Scientist: What is the target, and where does the binder sit?

Colleague: It is a MIP18 family-like domain-containing protein from unclassified Candidatus Omnitrophota, possibly just one domain of it. A nanobody is modelled against a site made mostly of loops, with a few helical residues. All structures and outcomes here are computed, not measured.

Scientist: Here are the sequences, numbered sequentially along each chain, not by an antibody scheme.

Target: MEPERTLEEKIWDALRLCYDYEIPVNIVELGLIYGFKIEELPGGWKSVEVRMTFTSPMCPMGDLIKKDVERRVATVPGVKQVSVVIAFDPPWDPTRMTEAAKLQLGLL

Starting nanobody: QVQLQESGGGLVQAGGSLRLSCVASGRSISGASMVWFRQAPGKERKFVAAIYRGITHYAESVKGRFTISRDNAKNTVHLQMNSLKPEDTAVYYCHSNYIADMERYWGKGTQVTVSS

This is the structural model for those sequences.
Amino acid sequence: MEPERTLEEKIWDALRLCYDYEIPVNIVELGLIYGFKIEELPGGWKSVEVRMTFTSPMCPMGDLIKKDVERRVATVPGVKQVSVVIAFDPPWDPTRMTEAAKLQLGLL
Amino acid sequence: QVQLQESGGGLVQAGGSLRLSCVASGRSISGASMVWFRQAPGKERKFVAAIYRGITHYAESVKGRFTISRDNAKNTVHLQMNSLKPEDTAVYYCHSNYIADMERYWGKGTQVTVSS
């Protein structure tokens, strides 16, 4: 019997389905997700606030990426509300990429 | 200093084809994600297509009609545009992002006009 994944693990899984259209890796491996917080709502529902960034402050596809995140996290069972906060402090830099992303991009 | 120069734009009738080229100078494109964007009058600049190490990605509105490719020996990226529609009318911009240091460069753009 496989242990059931936690709500937090399910949220991370949903985020891995979102990707940067300029750089073809998912946004978790790219290091765009600074974190998220989960708040309780009436009836056992959850509200999730995702704090994230872009690889550039002037990302021309930022709204599209933000919408993808909102849509994907909202599909997680138990999640009723999703908000996305875009932050550039700290700024993103390439050291935030995982080793897997660096390998996929040919940087290793 | 990297410079990008687009060419191949012009006036074409709906259903026609154009091939855009973007030549980079100053740095090899082999380490870059090469991207085409477009901007219609009065509208925001929008993603069209990207290529990095053979991996391609397309905006839904152009998928199946446009093909991005690159020739590293000529330091050039191409956008083959088939089955053109009036809504494809825009200035097309070449963009490079060198992944190792995230240095980004933009071309000056080339006009594509598709008449009905």
């Amino acid at each position: 019997m496989e242990p059931e994944r936690t709500l937090e693990e399910k949220i991370w899984d949903a985020l891995r389905l979102c990707y940067d259209y300029e750089i073809p890796v998912n946004i978790v491996e790219l290091g765009l997700i600074y974190g998220f917080k989960i708040e309780e709502l009436p009836g056992g529902w959850k509200s999730v606030e995702v704090r994230m960034t872009f690889t550039s402050p002037m990302c021309p596809m930022g709204d599209l990426i933000k919408k993808d995140v909102e849509r994907r996290v909202a599909t997680v069972p138990g999640v009723k509300q999703v908000s996305v906060v875009i932050a550039f402090d700290p700024p993103w830099d390439p050291t935030r990429m995982t080793e897997a992303a660096k390998l996929q991009l040919g940087l290793l | 200093q990297v410079q990008l120069q687009e060419s191949g734009g012009g006036l074409v009738q709906a259903g026609g084809s154009l091939r855009l080229s973007c030549v980079a100078s100053g740095r090899s494109i082999s380490g870059a994600s090469m991207v085409w964007f477009r901007q219609a009058p009065g509208k925001e600049r929008k993603f069209v297509a990207a290529i990095y190490r053979g991996i391609t990605h397309y905006a839904e509105s152009v998928k199946g009609r446009f093909t991005i490719s690159r020739d590293n020996a000529k330091n050039t990226v191409h956008l083959q545009m088939n089955s053109l529609k009036p809504e494809d009318t825009a200035v097309y911009y070449c963009h490079s992002n060198y992944i190792a240091d995230m240095e980004r460069y933009w071309g000056k753009g080339t006009q594509v006009t598709v008449s009905s």

Binder R104, in CDR3, forms a salt bridge with target E22 and a hydrogen bond to target T55. What does R104→Y do?

Colleague: It is expected to reduce affinity sharply, so arginine stays. No reliable bound arrangement emerges, probably because tyrosine cannot supply the positive charge that pairs with the glutamate.

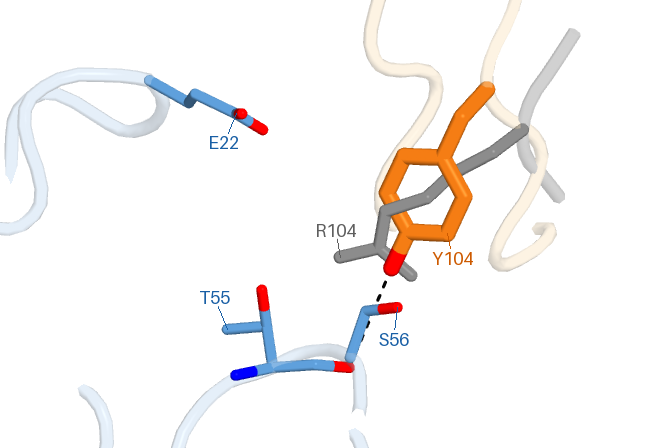
R104→Y beside target E22, T55 and S56, with the old side chain gray, the new one orange and target residues blue. Each close-up shows one of several predicted models, with close polar atoms joined by dashes; only those that persist from model to model count as bonds in the text.

Scientist: Binder I55, in CDR2, rests against target P24. How about I55→T?

Colleague: Predicted affinity is about the same, and the swap is not kept. Threonine still meets P24, and binder V35 gains contact with target E22. A smaller branched side chain seems sufficient in this design.

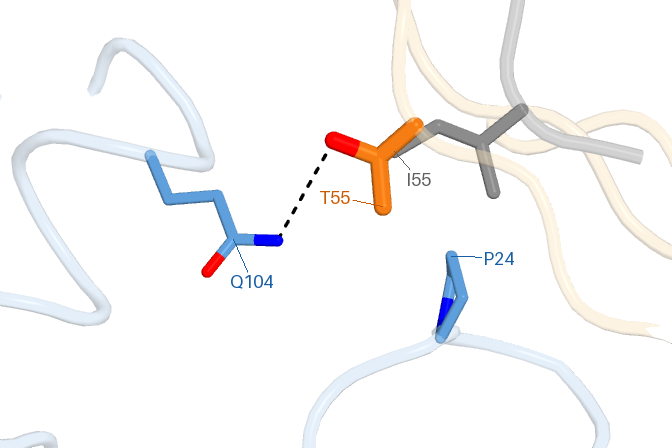
I55→T with target P24 and Q104.

Scientist: And I55→V, at that same contact with target P24?

Colleague: It also performs on a par in silico, so the starting design remains our reference. Valine touches target P24 and Q104, and binder V35 again reaches target E22. With the proline still covered, losing one carbon apparently costs little.

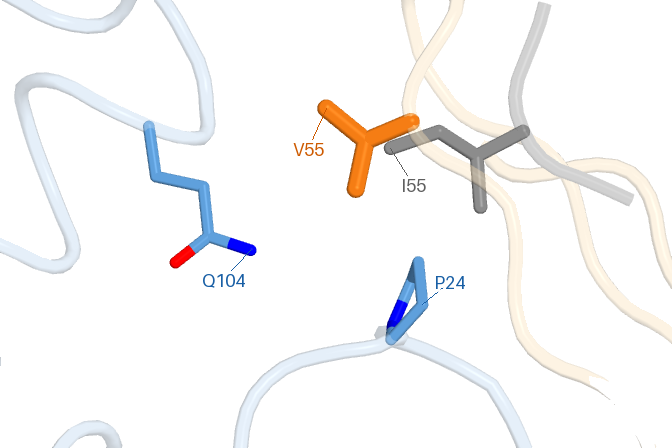
I55→V with target P24 and Q104.

Scientist: Binder Y52, in CDR2, lies against target P24 and L105 and hydrogen-bonds to the L105 backbone. What happens with Y52→A?

Colleague: This variant outperforms the reference in silico and takes its place. Alanine keeps only the P24 contact, but binder V35 now meets target E22, and binder M102 meets target T55. Removing the bulky ring may let the nanobody settle more snugly, outweighing the lost hydrogen bond.

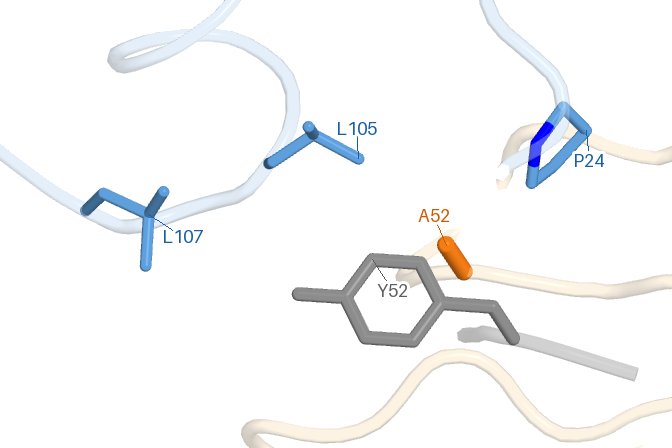
Y52→A with target P24, L105 and L107.

Scientist: Nearby, binder A50 also sits against target P24. What comes of A50→I?

Colleague: It underperforms by a wide margin in silico, and alanine is retained. The nanobody can no longer be placed with confidence. A plausible reason is that the space beside the proline fits a methyl group but not a larger, branched chain.

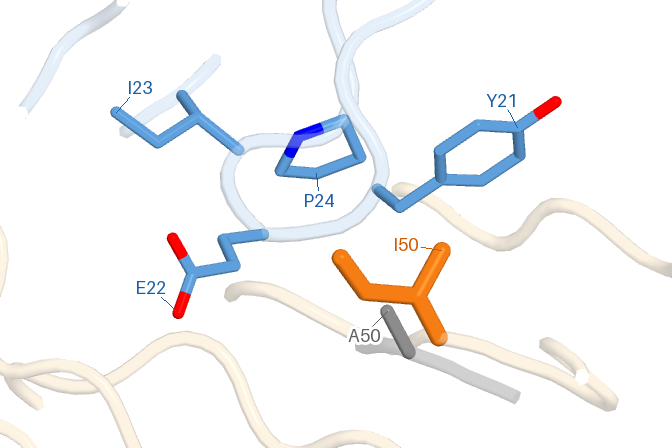
A50→I with target Y21, E22, I23 and P24.

Scientist: Binder A100, in CDR3, only grazes target P94 and L107. What about A100→R?

Colleague: Little change in affinity is expected, so the reference stands. Arginine hydrogen-bonds to the backbone of target G106 and L107 and leans on L107. Those gains may be offset by the cost of ordering a flexible side chain and stripping away its water.

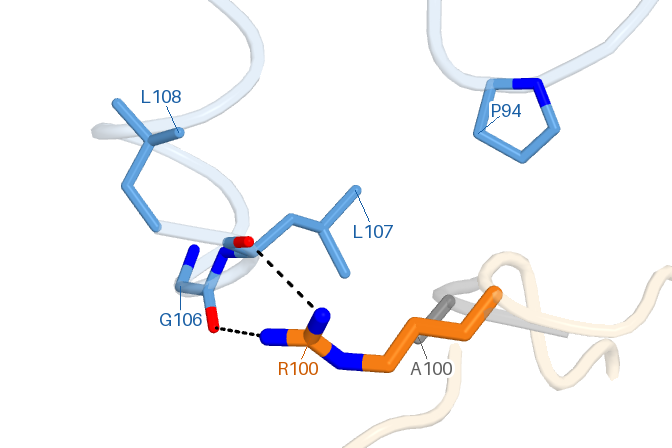
A100→R with target P94, G106, L107 and L108.

Scientist: Binder I51, in CDR2, has just a glancing contact with target P24. How does I51→Y fare?

Colleague: The swap is expected to reduce affinity and is dropped. Tyrosine hardly reaches P24 either, so the contacts don't explain the loss. The ring might disturb the nanobody's own packing.

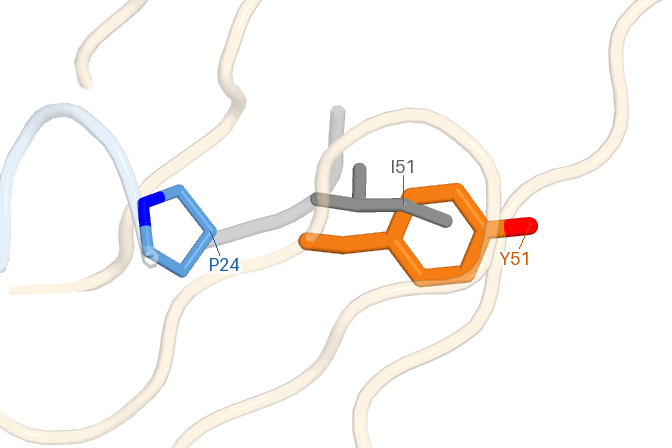
I51→Y with target P24.

Scientist: Binder R104 now lies along target E22, keeping its salt bridge and its bond to target T55. What does R104→L give?

Colleague: A variant that badly underperforms in silico and is set aside. It has no dependable binding mode. Leucine offers a hydrocarbon surface, but that presumably cannot replace the charge pairing and hydrogen bond.

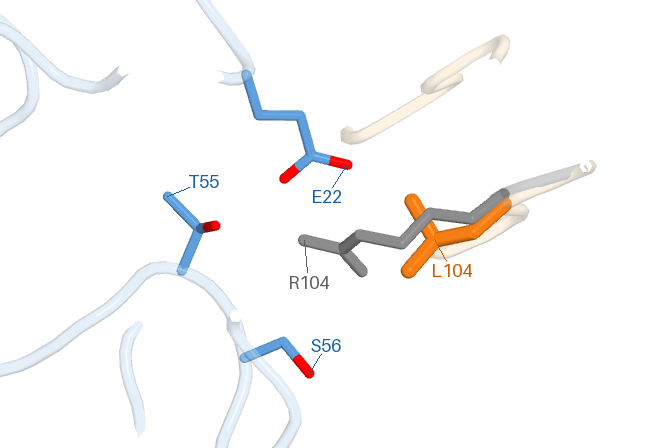
R104→L, laid onto the earlier design's pose, with target E22, T55 and S56.

Scientist: Binder I99, in CDR3, nestles against target I23, L105 and L107. What is the effect of I99→P?

Colleague: It is expected to reduce affinity greatly, so isoleucine remains. The modelled complex is too uncertain to read contacts from. Proline restricts the backbone and lacks an amide hydrogen, so it may bend the loop away from this hydrophobic patch.

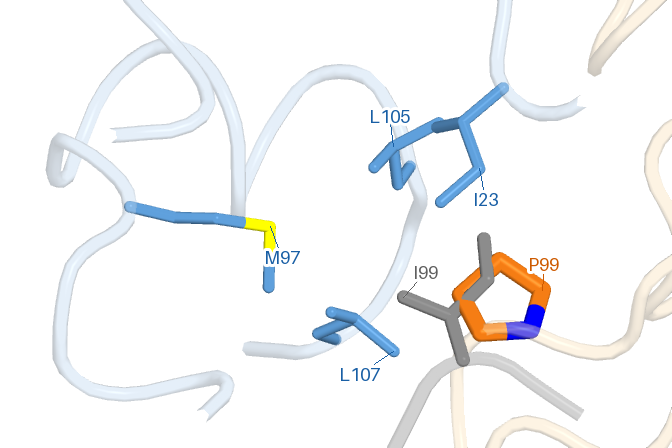
I99→P with target I23, M97, L105 and L107.

Scientist: What about R104→N, at the binder arginine that engages target E22 and T55?

Colleague: In silico it underperforms severely, leaving the reference unchanged. No convincing complex forms. Asparagine can hydrogen-bond, but it is short and neutral. Taken with tyrosine and leucine, this suggests the position needs arginine's combination of reach and charge.

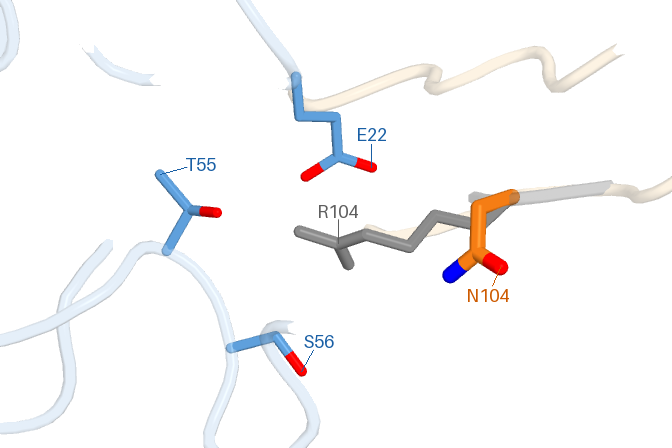
R104→N, laid onto the earlier design's pose, with target E22, T55 and S56.

Scientist: Binder H57, in CDR2, contacts target Y19 and P24 in the reference. How does H57→R compare?

Colleague: It is expected to enhance affinity, and this variant becomes the reference. Arginine touches the same two residues, so the contacts alone don't explain the gain. Its long chain and flat, charged tip may fit better against the tyrosine ring.

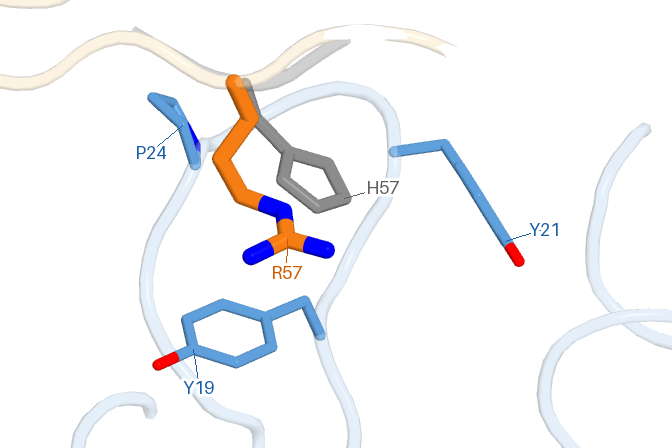
H57→R with target Y19, Y21 and P24.

Scientist: Binder I99 still meets target I23, L105 and L107. What follows from I99→Q?

Colleague: That variant underperforms heavily in silico and is discarded. Its placement on the target is unresolved. Glutamine would probably push an amide among nonpolar side chains, where it could lose water without finding hydrogen-bond partners.

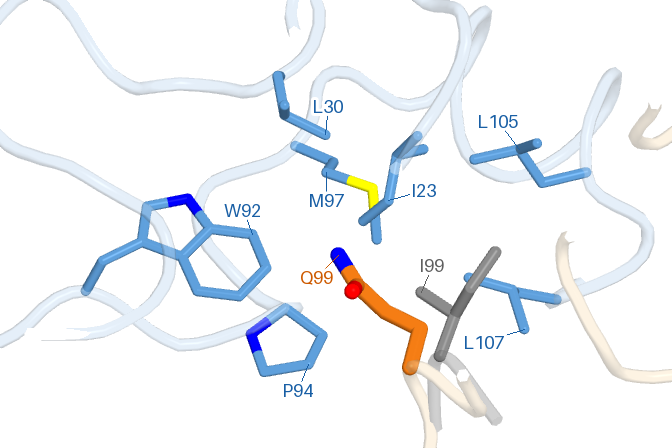
I99→Q, laid onto the earlier design's pose, with target I23, L30, W92, P94, M97, L105 and L107.

Scientist: Binder V35, in CDR1, touches target E22. What does V35→I do?

Colleague: Computed affinity holds roughly level, and valine stays. Isoleucine makes the same contact with E22, so there seems to be room for the extra carbon but nothing new for it to reach.

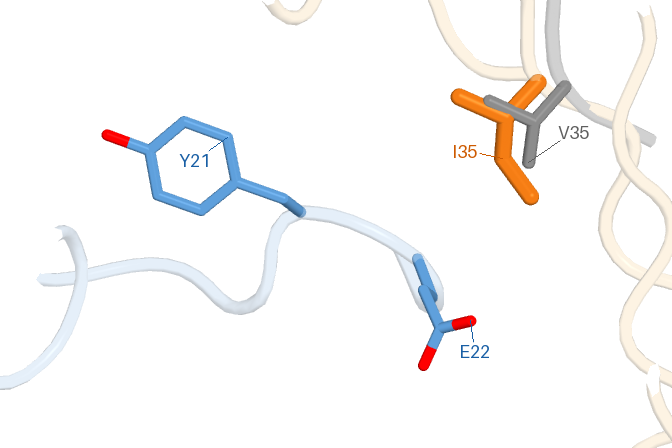
V35→I with target Y21 and E22.

Scientist: Binder A52 rests on target P24. How about A52→D?

Colleague: This is expected to reduce affinity steeply, so alanine carries on. No trustworthy bound structure results. Aspartate would likely bury a negative charge beside the target's nonpolar I23, P24 and L105, so being smaller than tyrosine appears not to be enough.

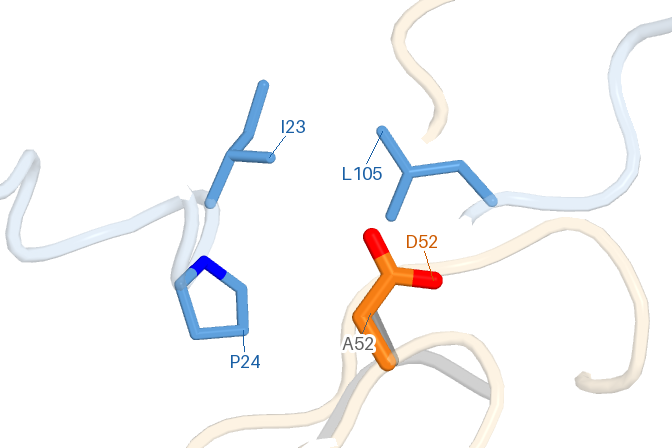
A52→D, laid onto the earlier design's pose, with target I23, P24 and L105.

Scientist: Binder I55 now contacts target P24, Q104 and L105. What does I55→V do in this reference?

Colleague: Here it underperforms in silico and is not adopted. Valine keeps P24 and Q104 but misses L105, and binder I99 loses target L107. The same swap is neutral in the starting design. Perhaps isoleucine's reach matters more once binder Y52 is no longer there to cover L105.

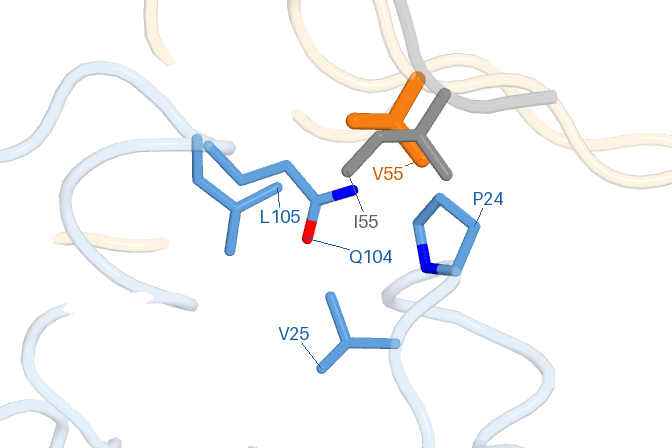
I55→V with target P24, V25, Q104 and L105.

Scientist: Binder N97, in CDR3, only brushes target E22 and I23. What happens with N97→V?

Colleague: The variant outperforms in silico and is the new reference. Valine makes fuller contact with E22. Its compact, nonpolar branches probably fit against the glutamate's carbon stem, leaving the charged end to binder H95 and R104.

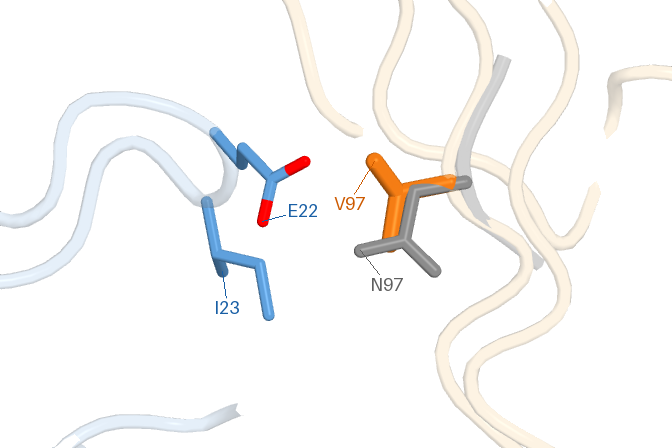
N97→V with target E22 and I23.

Scientist: Binder I99 now lies against target I23, M97, L105 and L107. And I99→T?

Colleague: Affinity is expected to stay about the same, and isoleucine is kept. Threonine holds I23 and L107 while losing the other two. Unlike proline or glutamine, it branches close to the backbone as isoleucine does, which may preserve the loop's shape and the essential packing.

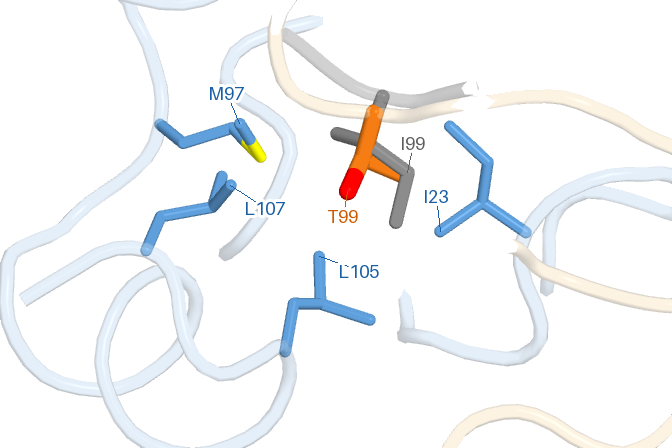
I99→T with target I23, M97, L105 and L107.

Scientist: Which design comes out best overall?

Colleague: The one carrying Y52→A, H57→R and N97→V. It far outperforms the starting nanobody in silico, and its interface is predicted with confidence.

Its sequence is: QVQLQESGGGLVQAGGSLRLSCVASGRSISGASMVWFRQAPGKERKFVAAIARGITRYAESVKGRFTISRDNAKNTVHLQMNSLKPEDTAVYYCHSVYIADMERYWGKGTQVTVSS

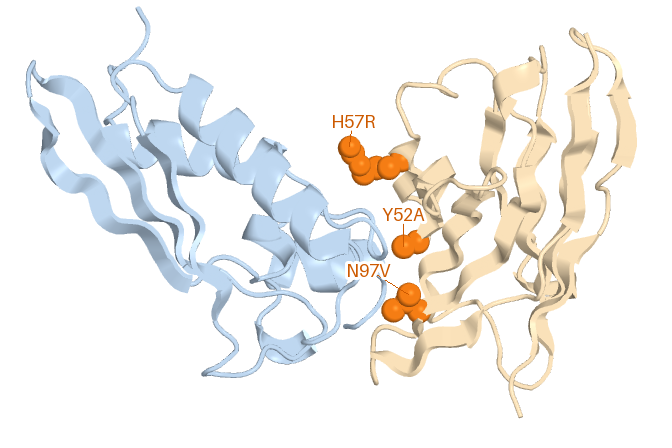
The whole final complex, with the target pale blue, the binder pale orange and the side chains that differ from the start as orange spheres.

Scientist: So what does this target want from a binder?

Colleague: The predictions favor surrounding target E22. Binder R104 supplies the salt bridge, H95 a hydrogen bond and S33 a bond to its backbone, while V35 and V97 provide compact nonpolar packing.

Around target P24, they favor alanine at binder positions 50 and 52, isoleucine at 55 once 52 is small, and arginine at 57, which also meets target Y19. The hydrophobic patch around target I23 and L107 suits isoleucine or threonine at binder position 99. Binder M102 covers target I23 and W92, and framework F37 and F47 meet target M61 and Y21 respectively, though no swap tests those three binder positions.

The predictions argue against neutral replacements for binder R104, bulk at 50, tyrosine at 51 or 52, negative charge at 52, and proline or glutamine at 99. Overall, they favor close fit and matched chemistry over simply adding hydrogen bonds.